How does a binder grip a surface where oily and charged groups lie side by side? Burying a nonpolar side chain is usually favorable, but covering a charge or a backbone group strips away water that something must replace. That is the problem posed by this site on a SET domain-containing protein from Nitrospirales, approached here with a nanobody. All structures and effects below come from computer prediction, and none has been confirmed by experiment.

The target, possibly one domain of the full protein: MEVKPSAIEGRGLFTKVTLRPRQKIGEYEGERITQREGRRRAKSQKWIAIVEVNNGKAIDGAEETTGFRFINHSCTPNTFMRIIGERAEFYALHPIKSGTELTLDYGDSHHNGELPCTCQTPNCRRFI

The starting nanobody: EVQLVESGGGLVQAGGSLRLSCVASGINLSKHYTAWYRQPPGNERDWVATIGTGGTVLADSVKGRFTVSRDNAKNTLYLQMNSLEPEDTATYYCWDVYHFIWGQGTLVTVSS

Predicted structure:
């Protein structure tokens, strides 16, 4: 995978290989913190790279190097995020050709909707 | 508990049409990404279509012949298949993205 300039917004994450439907692309990496601490950090930040997971935990990706914090939003995404225990995993929704920007629906979390995002900026990146 | 139940399969002549249904329980399809897959005899499951909140994406092999729709009041996903060809013969499955759950499938046989 590769981070480079995006036609959607700023930088984006691009696949260097063709991905098959349901193929695991990778995992969100970062500092393991509590959801309470994550929500506290989110209040003071313009750009939020925090993903809430199960068991009252969250992952702060502010310093991660895998590139998943750069996945841009799309209303017709080609990836989805799945929360499994204390891990956040990314998968292909359908076939994705090499060189394509990976996108995620920020507003349609696959956690069954019970994880709040408290960011109030107009450009909120909601990893719920 | 989450369940997906496909129906509407059967025997049809080439050039004909069928509409498949996938009734969901335990999840709300209007809030989920779901998909149709098909498994031809002796082959792997192939992706057919995905539907989410922002619209649908179809496999190139079925564009112009198949359409996907959803009835949120009935919590049911549909696959309308037109201009059927013998190579469309397969067991058709719906699949829930979040729970990684398959239905039991419905068999479509297209005769020449």

Residues are numbered sequentially along each chain, with no antibody numbering scheme. The target offers F80, R82, Y91 and A92 on strands, and P21, R22, C75, T76, P77, L93, H94, P95 and D105 on loops. Every change is made in the nanobody, and each mutant is built from and compared with the reference, meaning the best design so far.

What happens when two CDR2 glycines acquire side chains, in G54R+G55S? G54 only grazes the target's C75 and T76, and G55 has no lasting contact. Predicted affinity increases, and this mutant becomes the reference. R54 merely brushes C75, whereas S55 hydrogen bonds to the C75 backbone and rests against T76. The serine's contacts are the likelier source of the gain, though the two changes are not separated here.

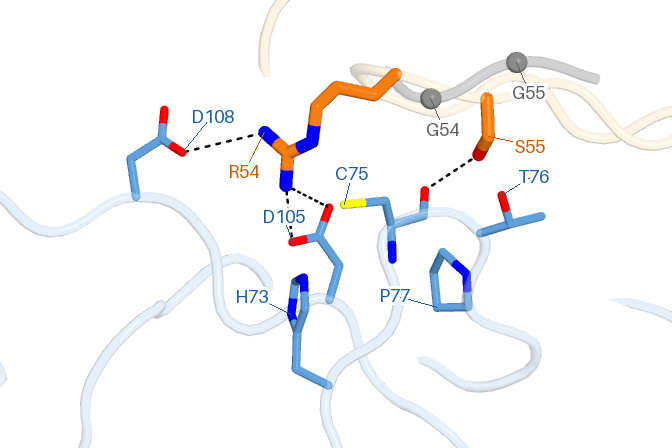
G54R+G55S near the target's C75, T76 and P77, with old side chains gray, new ones orange and target residues blue. Only one of the repeated predictions is pictured each time, with dashes for its possible hydrogen bonds; a bond that most other predictions lack is treated as absent in the text.

How does V97W fare in CDR3, where the valine lies against the target's F80 and L93? Predicted binding is stronger, so W97 joins R54 and S55 in the reference. The tryptophan keeps both contacts and extends to the target's R22, Y91 and A92. Nearby, the nanobody's Y33 gains contact with F80 and its T50 with L93. Its F100 leaves F80, and hydrogen bonds from its Y37 to R22 and its Y98 backbone to R82 disappear. The broad ring probably covers enough extra surface to outweigh those losses.

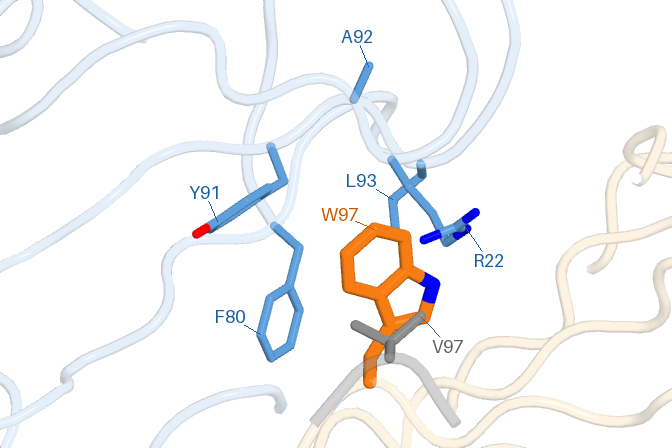
V97W among the target's R22, F80, Y91, A92 and L93.

What comes of T50D+S55Q in CDR2? T50 leans on the target's L93 and hydrogen bonds to its backbone, while S55 holds the C75 backbone and touches T76. This mutant scores far below the reference. No reliable binding pose emerges, so there are no new contacts to read. A charge beside the leucine could be costly, and glutamine could be too long for the serine's bond, but either change might be responsible.

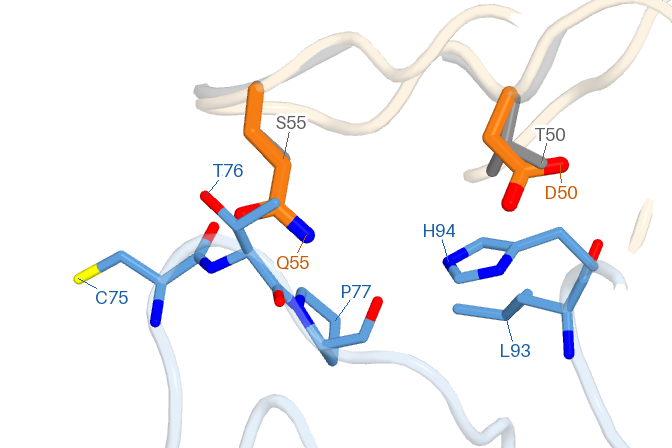
T50D+S55Q laid onto the reference pose, near the target's C75, T76, L93 and H94.

Where does R54S+F100I lead? R54 hardly meets the target's C75, and F100, in CDR3, presses against the target's R82 and Y91. Predicted affinity is much lower. S54 makes the same faint contact as the arginine, while I100 keeps R82 but loses Y91. That points tentatively to position 100, where a branched side chain cannot offer a ring's flat face.

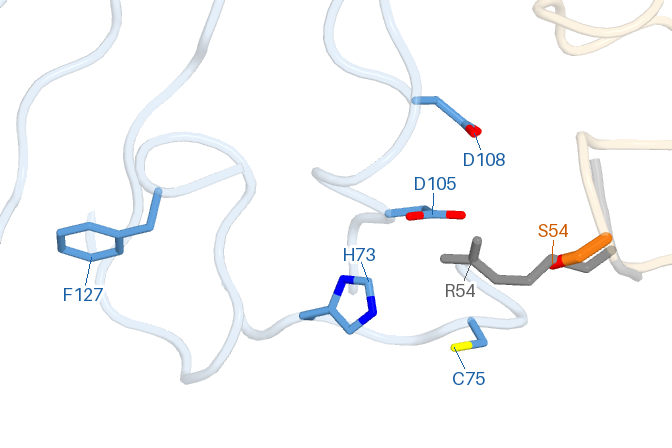
The R54S change, with the target's H73, C75, D105 and D108.

What about T50D+R54K, which replaces the threonine bonded to the target's L93 backbone and the arginine skimming C75? The mutant badly underperforms in silico and has no dependable pose. Lysine preserves the positive charge at a position with little contact, so suspicion falls on the aspartate, although it is again accompanied by another change.

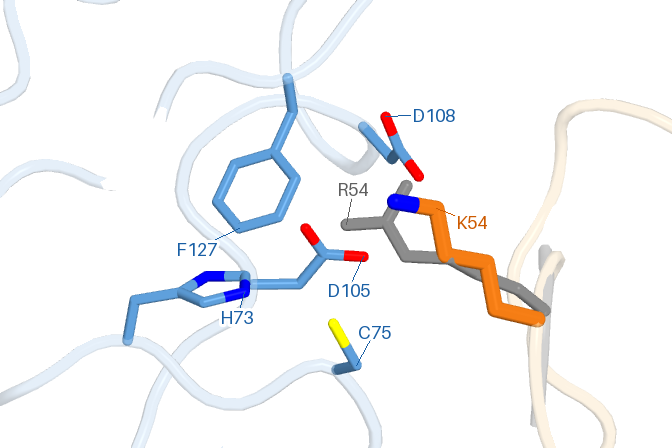
R54K laid onto the reference pose, near the target's H73, C75, D105 and D108.

How does one aromatic ring compare with another in W97Y? W97 spans the target's R22, F80, Y91, A92 and L93. Predicted affinity is about the same, and the reference keeps its tryptophan. Y97 gives up Y91 and A92 but holds the rest and hydrogen bonds to the L93 backbone. The nanobody's Y37 and Y98 regain their bonds to R22 and R82, while its Y33 and S55 lose theirs to D105 and C75. The gains and losses appear to cancel.

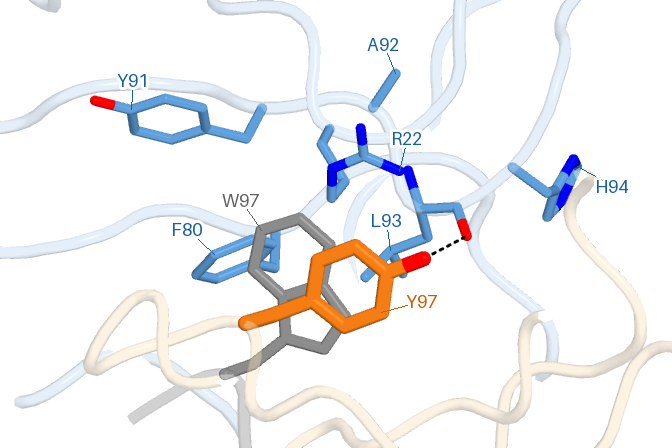
W97Y with the target's R22, F80, Y91, A92, L93 and H94.

What follows when two threonines turn hydrophobic in T34F+T53I? T34, in CDR1, has no stable contact with the target, and T53, in CDR2, only just reaches the target's D105. The mutant scores level with the reference and is not carried forward. F34 stays off the target and I53 remains marginal, though the nanobody's T50 adds a hydrogen bond to the target's H94. Neither changed position seems to bear much of the load.

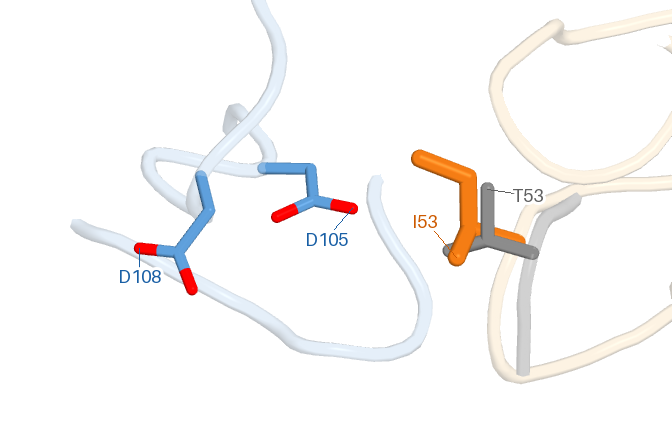
The T53I change beside the target's D105 and D108.

What does T50P do on its own, replacing the residue that both touches and hydrogen bonds to the target's L93? Predicted binding is far weaker, and the nanobody cannot be placed with confidence. Proline has no hydroxyl or backbone NH to donate a hydrogen bond, and it may also distort the local chain. Together with the aspartate mutants, this suggests that threonine's small, uncharged, partly polar side chain suits the spot.

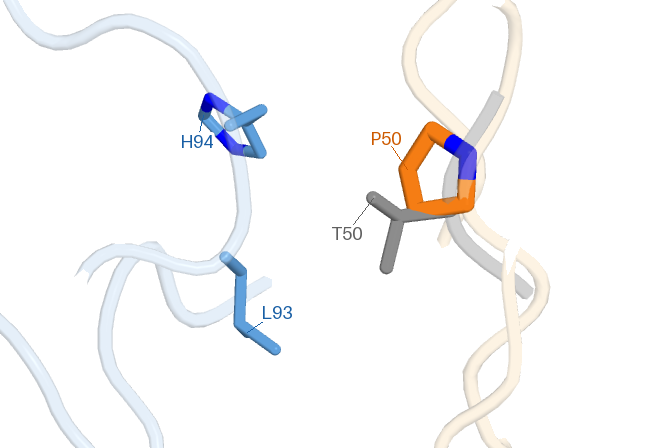
T50P laid onto the reference pose, next to the target's L93 and H94.

What is the effect of Y98F, which takes the hydroxyl from a CDR3 tyrosine resting on the target's F80? Predicted affinity is essentially unchanged, and Y98 stays. F98 touches F80 only lightly, so neither the hydroxyl nor close packing here appears to contribute much.

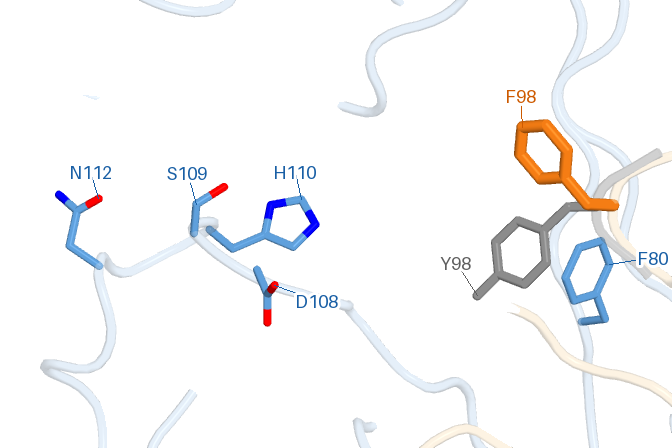
Y98F with the target's F80, D108, S109, H110 and N112.

How does W97T perform, putting a small polar residue in place of the ring that reaches from the target's R22 to Y91 and L93? Predicted affinity decreases. T97 retains only F80, and the nanobody's Y33 and T50 lose their packing on F80 and L93 respectively. Its Y37 and T53 pick up hydrogen bonds to R22 and D105, and its W95 reaches F80, but these evidently do not repay the lost nonpolar coverage.

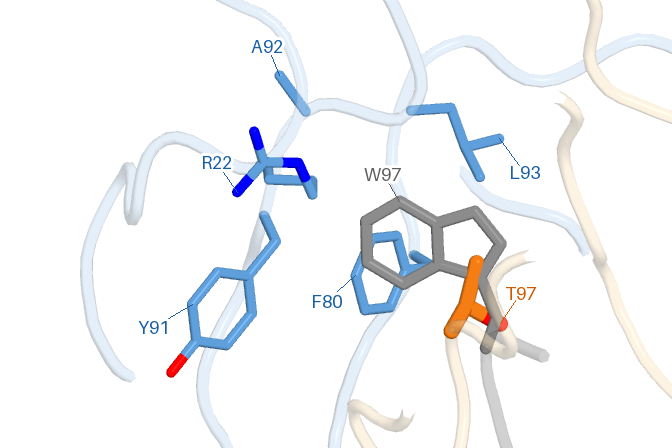
W97T amid the target's R22, F80, Y91, A92 and L93.

What results from V57I+Y98R? V57, in CDR2, sits against the target's H94, and Y98 against its F80. The mutant scores well below the reference, by a large margin, and yields no trustworthy pose. Isoleucine might crowd the histidine, or arginine might be awkward near the target's positively charged R82, but this pair cannot distinguish those possibilities.

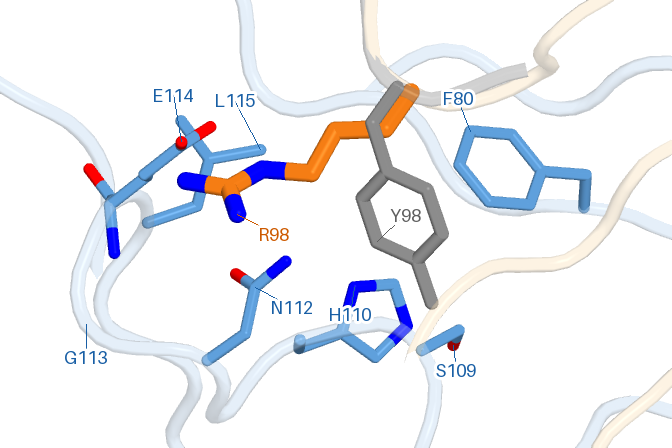
Y98R laid onto the reference pose, with the target's F80, S109, H110, N112 and E114.

And W97I, which exchanges the ring covering the target's R22, F80, Y91, A92 and L93 for an aliphatic side chain? Predicted binding is weaker. I97 reaches just F80 and L93, as the original valine does. The nanobody's Y98 backbone recovers its bond to R82, but its Y33 and S55 lose their hydrogen bonds and its T50 no longer packs against L93. Hydrophobicity alone seems insufficient, since tryptophan and tyrosine, which both extend to R22, do best here.

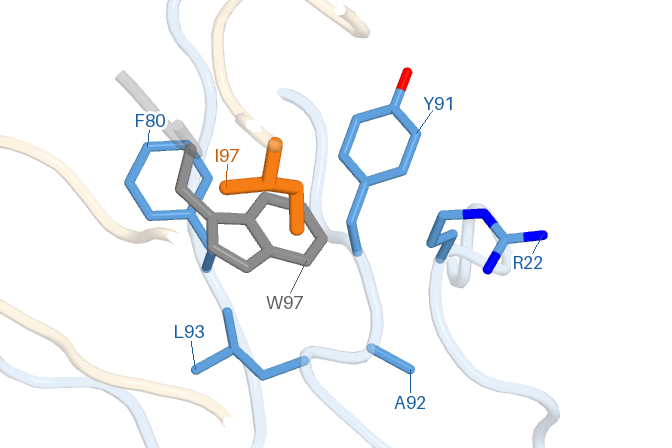
W97I facing the target's R22, F80, Y91, A92 and L93.

What if arginine and tyrosine trade places, in R54Y+Y98R? R54 has only a glancing contact with the target's C75, while Y98 lies on F80. Predicted affinity falls sharply, and no convincing pose is found. R98 is shared with an earlier mutant that also loses its pose, but a bulky ring at 54 could be disruptive too. The contacts do not settle the cause.

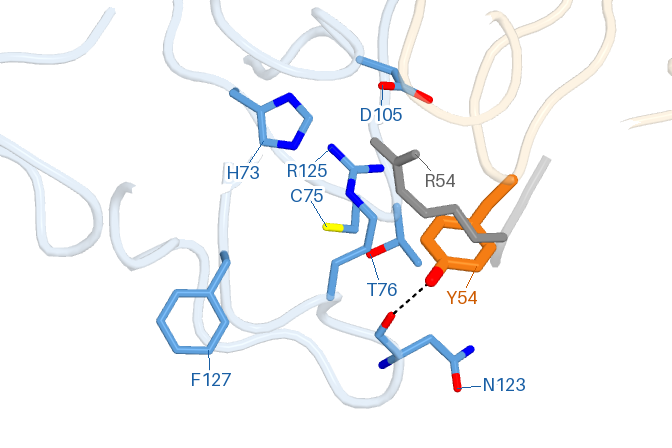
R54Y near the target's H73, C75, T76, D105 and R125.

How does CDR3 respond to H99R+F100Q? H99 makes no persistent contact, and F100 lies against the target's R82 and Y91. Predicted binding is much weaker. R99 also stays clear of the target, while Q100 touches R82 and hydrogen bonds to Y91. The nanobody's Y37 and Y98 regain their bonds to R22 and R82, and its Y33 loses the one to D105. A polar link to Y91 is probably a poor substitute for ring packing, though the added charge at 99 may also matter.

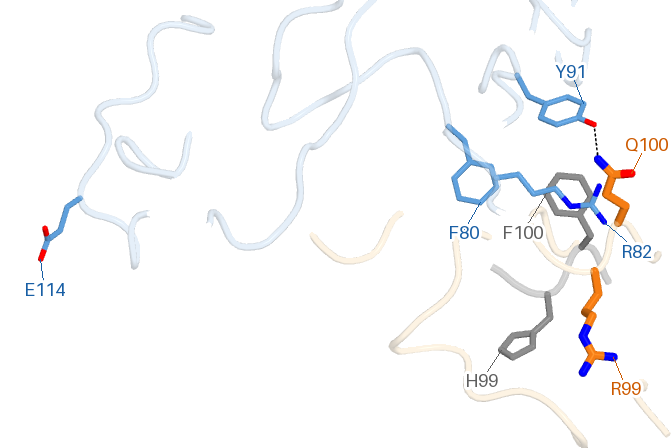
H99R+F100Q with the target's F80, R82, Y91 and E114.

What does S55D+F100L bring? S55 bonds to the target's C75 backbone and touches T76, and F100 contacts R82 and Y91. The mutant scores far below the reference. D55 keeps T76 but loses the hydrogen bond, plausibly because a carboxylate cannot donate one as serine can. L100, like isoleucine, keeps R82 and loses Y91. Both changes remove an interaction, so their shares of the decline are unknown.

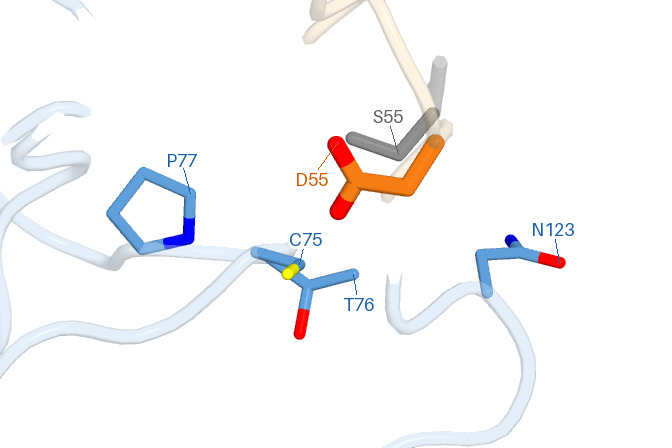
The S55D change beside the target's C75, T76 and P77.

What happens with Y98R+F100W, which alters the tyrosine on the target's F80 and the phenylalanine on R82 and Y91? Predicted affinity holds roughly steady, and the reference stands. R98 only skims F80, while W100 preserves both contacts of the phenylalanine, consistent with a preference for a ring at 100. Arginine at 98 is therefore tolerable in at least this setting. Its earlier partners, V57I and R54Y, may have done the damage, or W100 may be offsetting a cost.

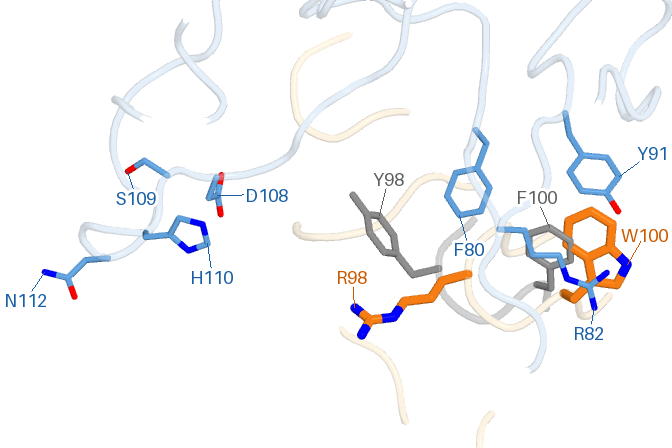
Y98R+F100W near the target's F80, R82, Y91 and H110.

How does Y33Q+Y98F turn out? Y33, in CDR1, nestles against the target's P77, F80, L93 and D105 and hydrogen bonds to D105, while Y98 touches F80. Predicted affinity decreases steeply, and the pose becomes uncertain. Since Y98F alone makes little difference, Y33Q is the probable cause. Glutamine can form hydrogen bonds but lacks a ring to lay over this nonpolar patch.

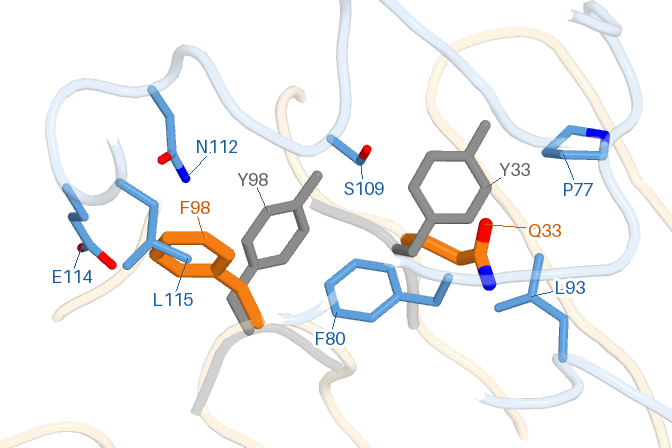
Y33Q+Y98F laid onto the reference pose, with the target's P77, F80, L93 and S109.

What does R54A do, trimming the arginine that brushes the target's C75 to a methyl group? The mutant performs on a par with the reference in silico, and R54 is retained. A54 makes only fleeting contact with the target's N123 and R125. The arginine's charge and length thus seem dispensable, which supports crediting S55 for the early gain and F100I for the decline of R54S+F100I, without proving either.

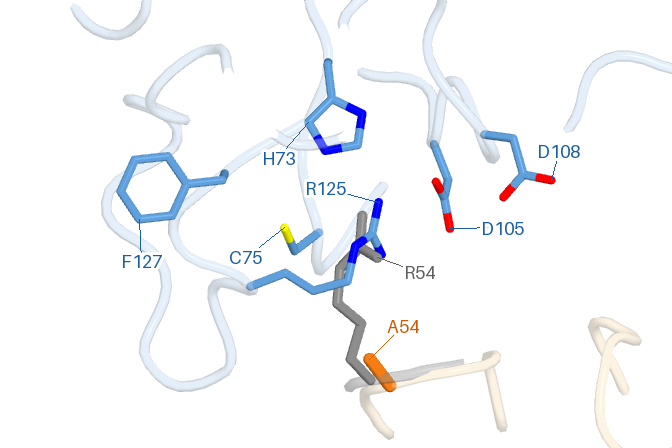
R54A with the target's H73, C75, D105, D108 and R125.

And what does Y33A do, making the same cut in the tyrosine that bonds to the target's D105 and covers P77, F80 and L93? Predicted affinity is far lower. A33 has no sustained contact with the target. This single change shows the importance of the tyrosine in the prediction, although it cannot separate the ring's contribution from the hydroxyl's.

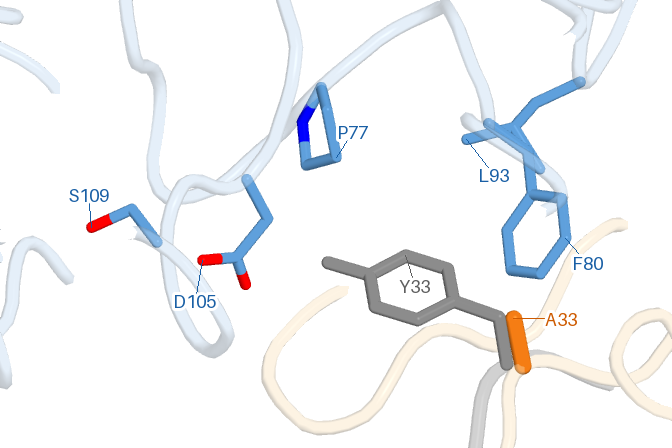
Y33A opposite the target's P77, F80, L93 and D105.

The best design overall is G54R+G55S+V97W, which scores far above the starting nanobody and has a confidently predicted interface.

Its sequence: EVQLVESGGGLVQAGGSLRLSCVASGINLSKHYTAWYRQPPGNERDWVATIGTRSTVLADSVKGRFTVSRDNAKNTLYLQMNSLEPEDTATYYCWDWYHFIWGQGTLVTVSS

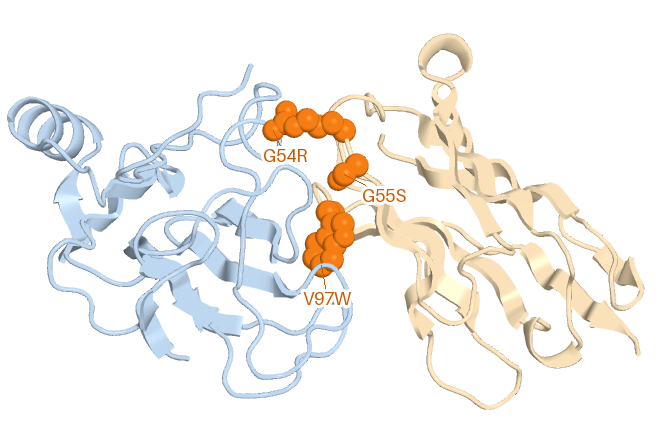
The whole final complex, with the target pale blue, the nanobody pale orange and the side chains that differ from the start as orange spheres.

What, then, does this target want? The predictions favor aromatic rings over its nonpolar patch and the neighboring arginines. That means tyrosine at nanobody position 33, covering the target's P77, F80 and L93 and bonding to D105, and tryptophan or tyrosine at 97, reaching across F80 and L93 to R22. At 100, on evidence from paired changes, they favor phenylalanine or tryptophan against R82 and Y91. They also favor small hydroxyl-bearing residues facing the target's backbone: threonine at 50 for L93 and, less certainly, serine at 55 for C75.

The nanobody's Y37, W47, W95 and W102 complete the modelled interface around the target's P21, R22, H94 and P95, but are never varied. Its V57, on H94, is safest left alone. Positions 34, 53, 54 and 98 accept at least some substitutions, without predicted benefit. The predictions argue against replacing the rings at 33, 97 or 100 with small, aliphatic or amide side chains, against proline or probably aspartate at 50, and against counting on a new hydrogen bond to repay lost packing.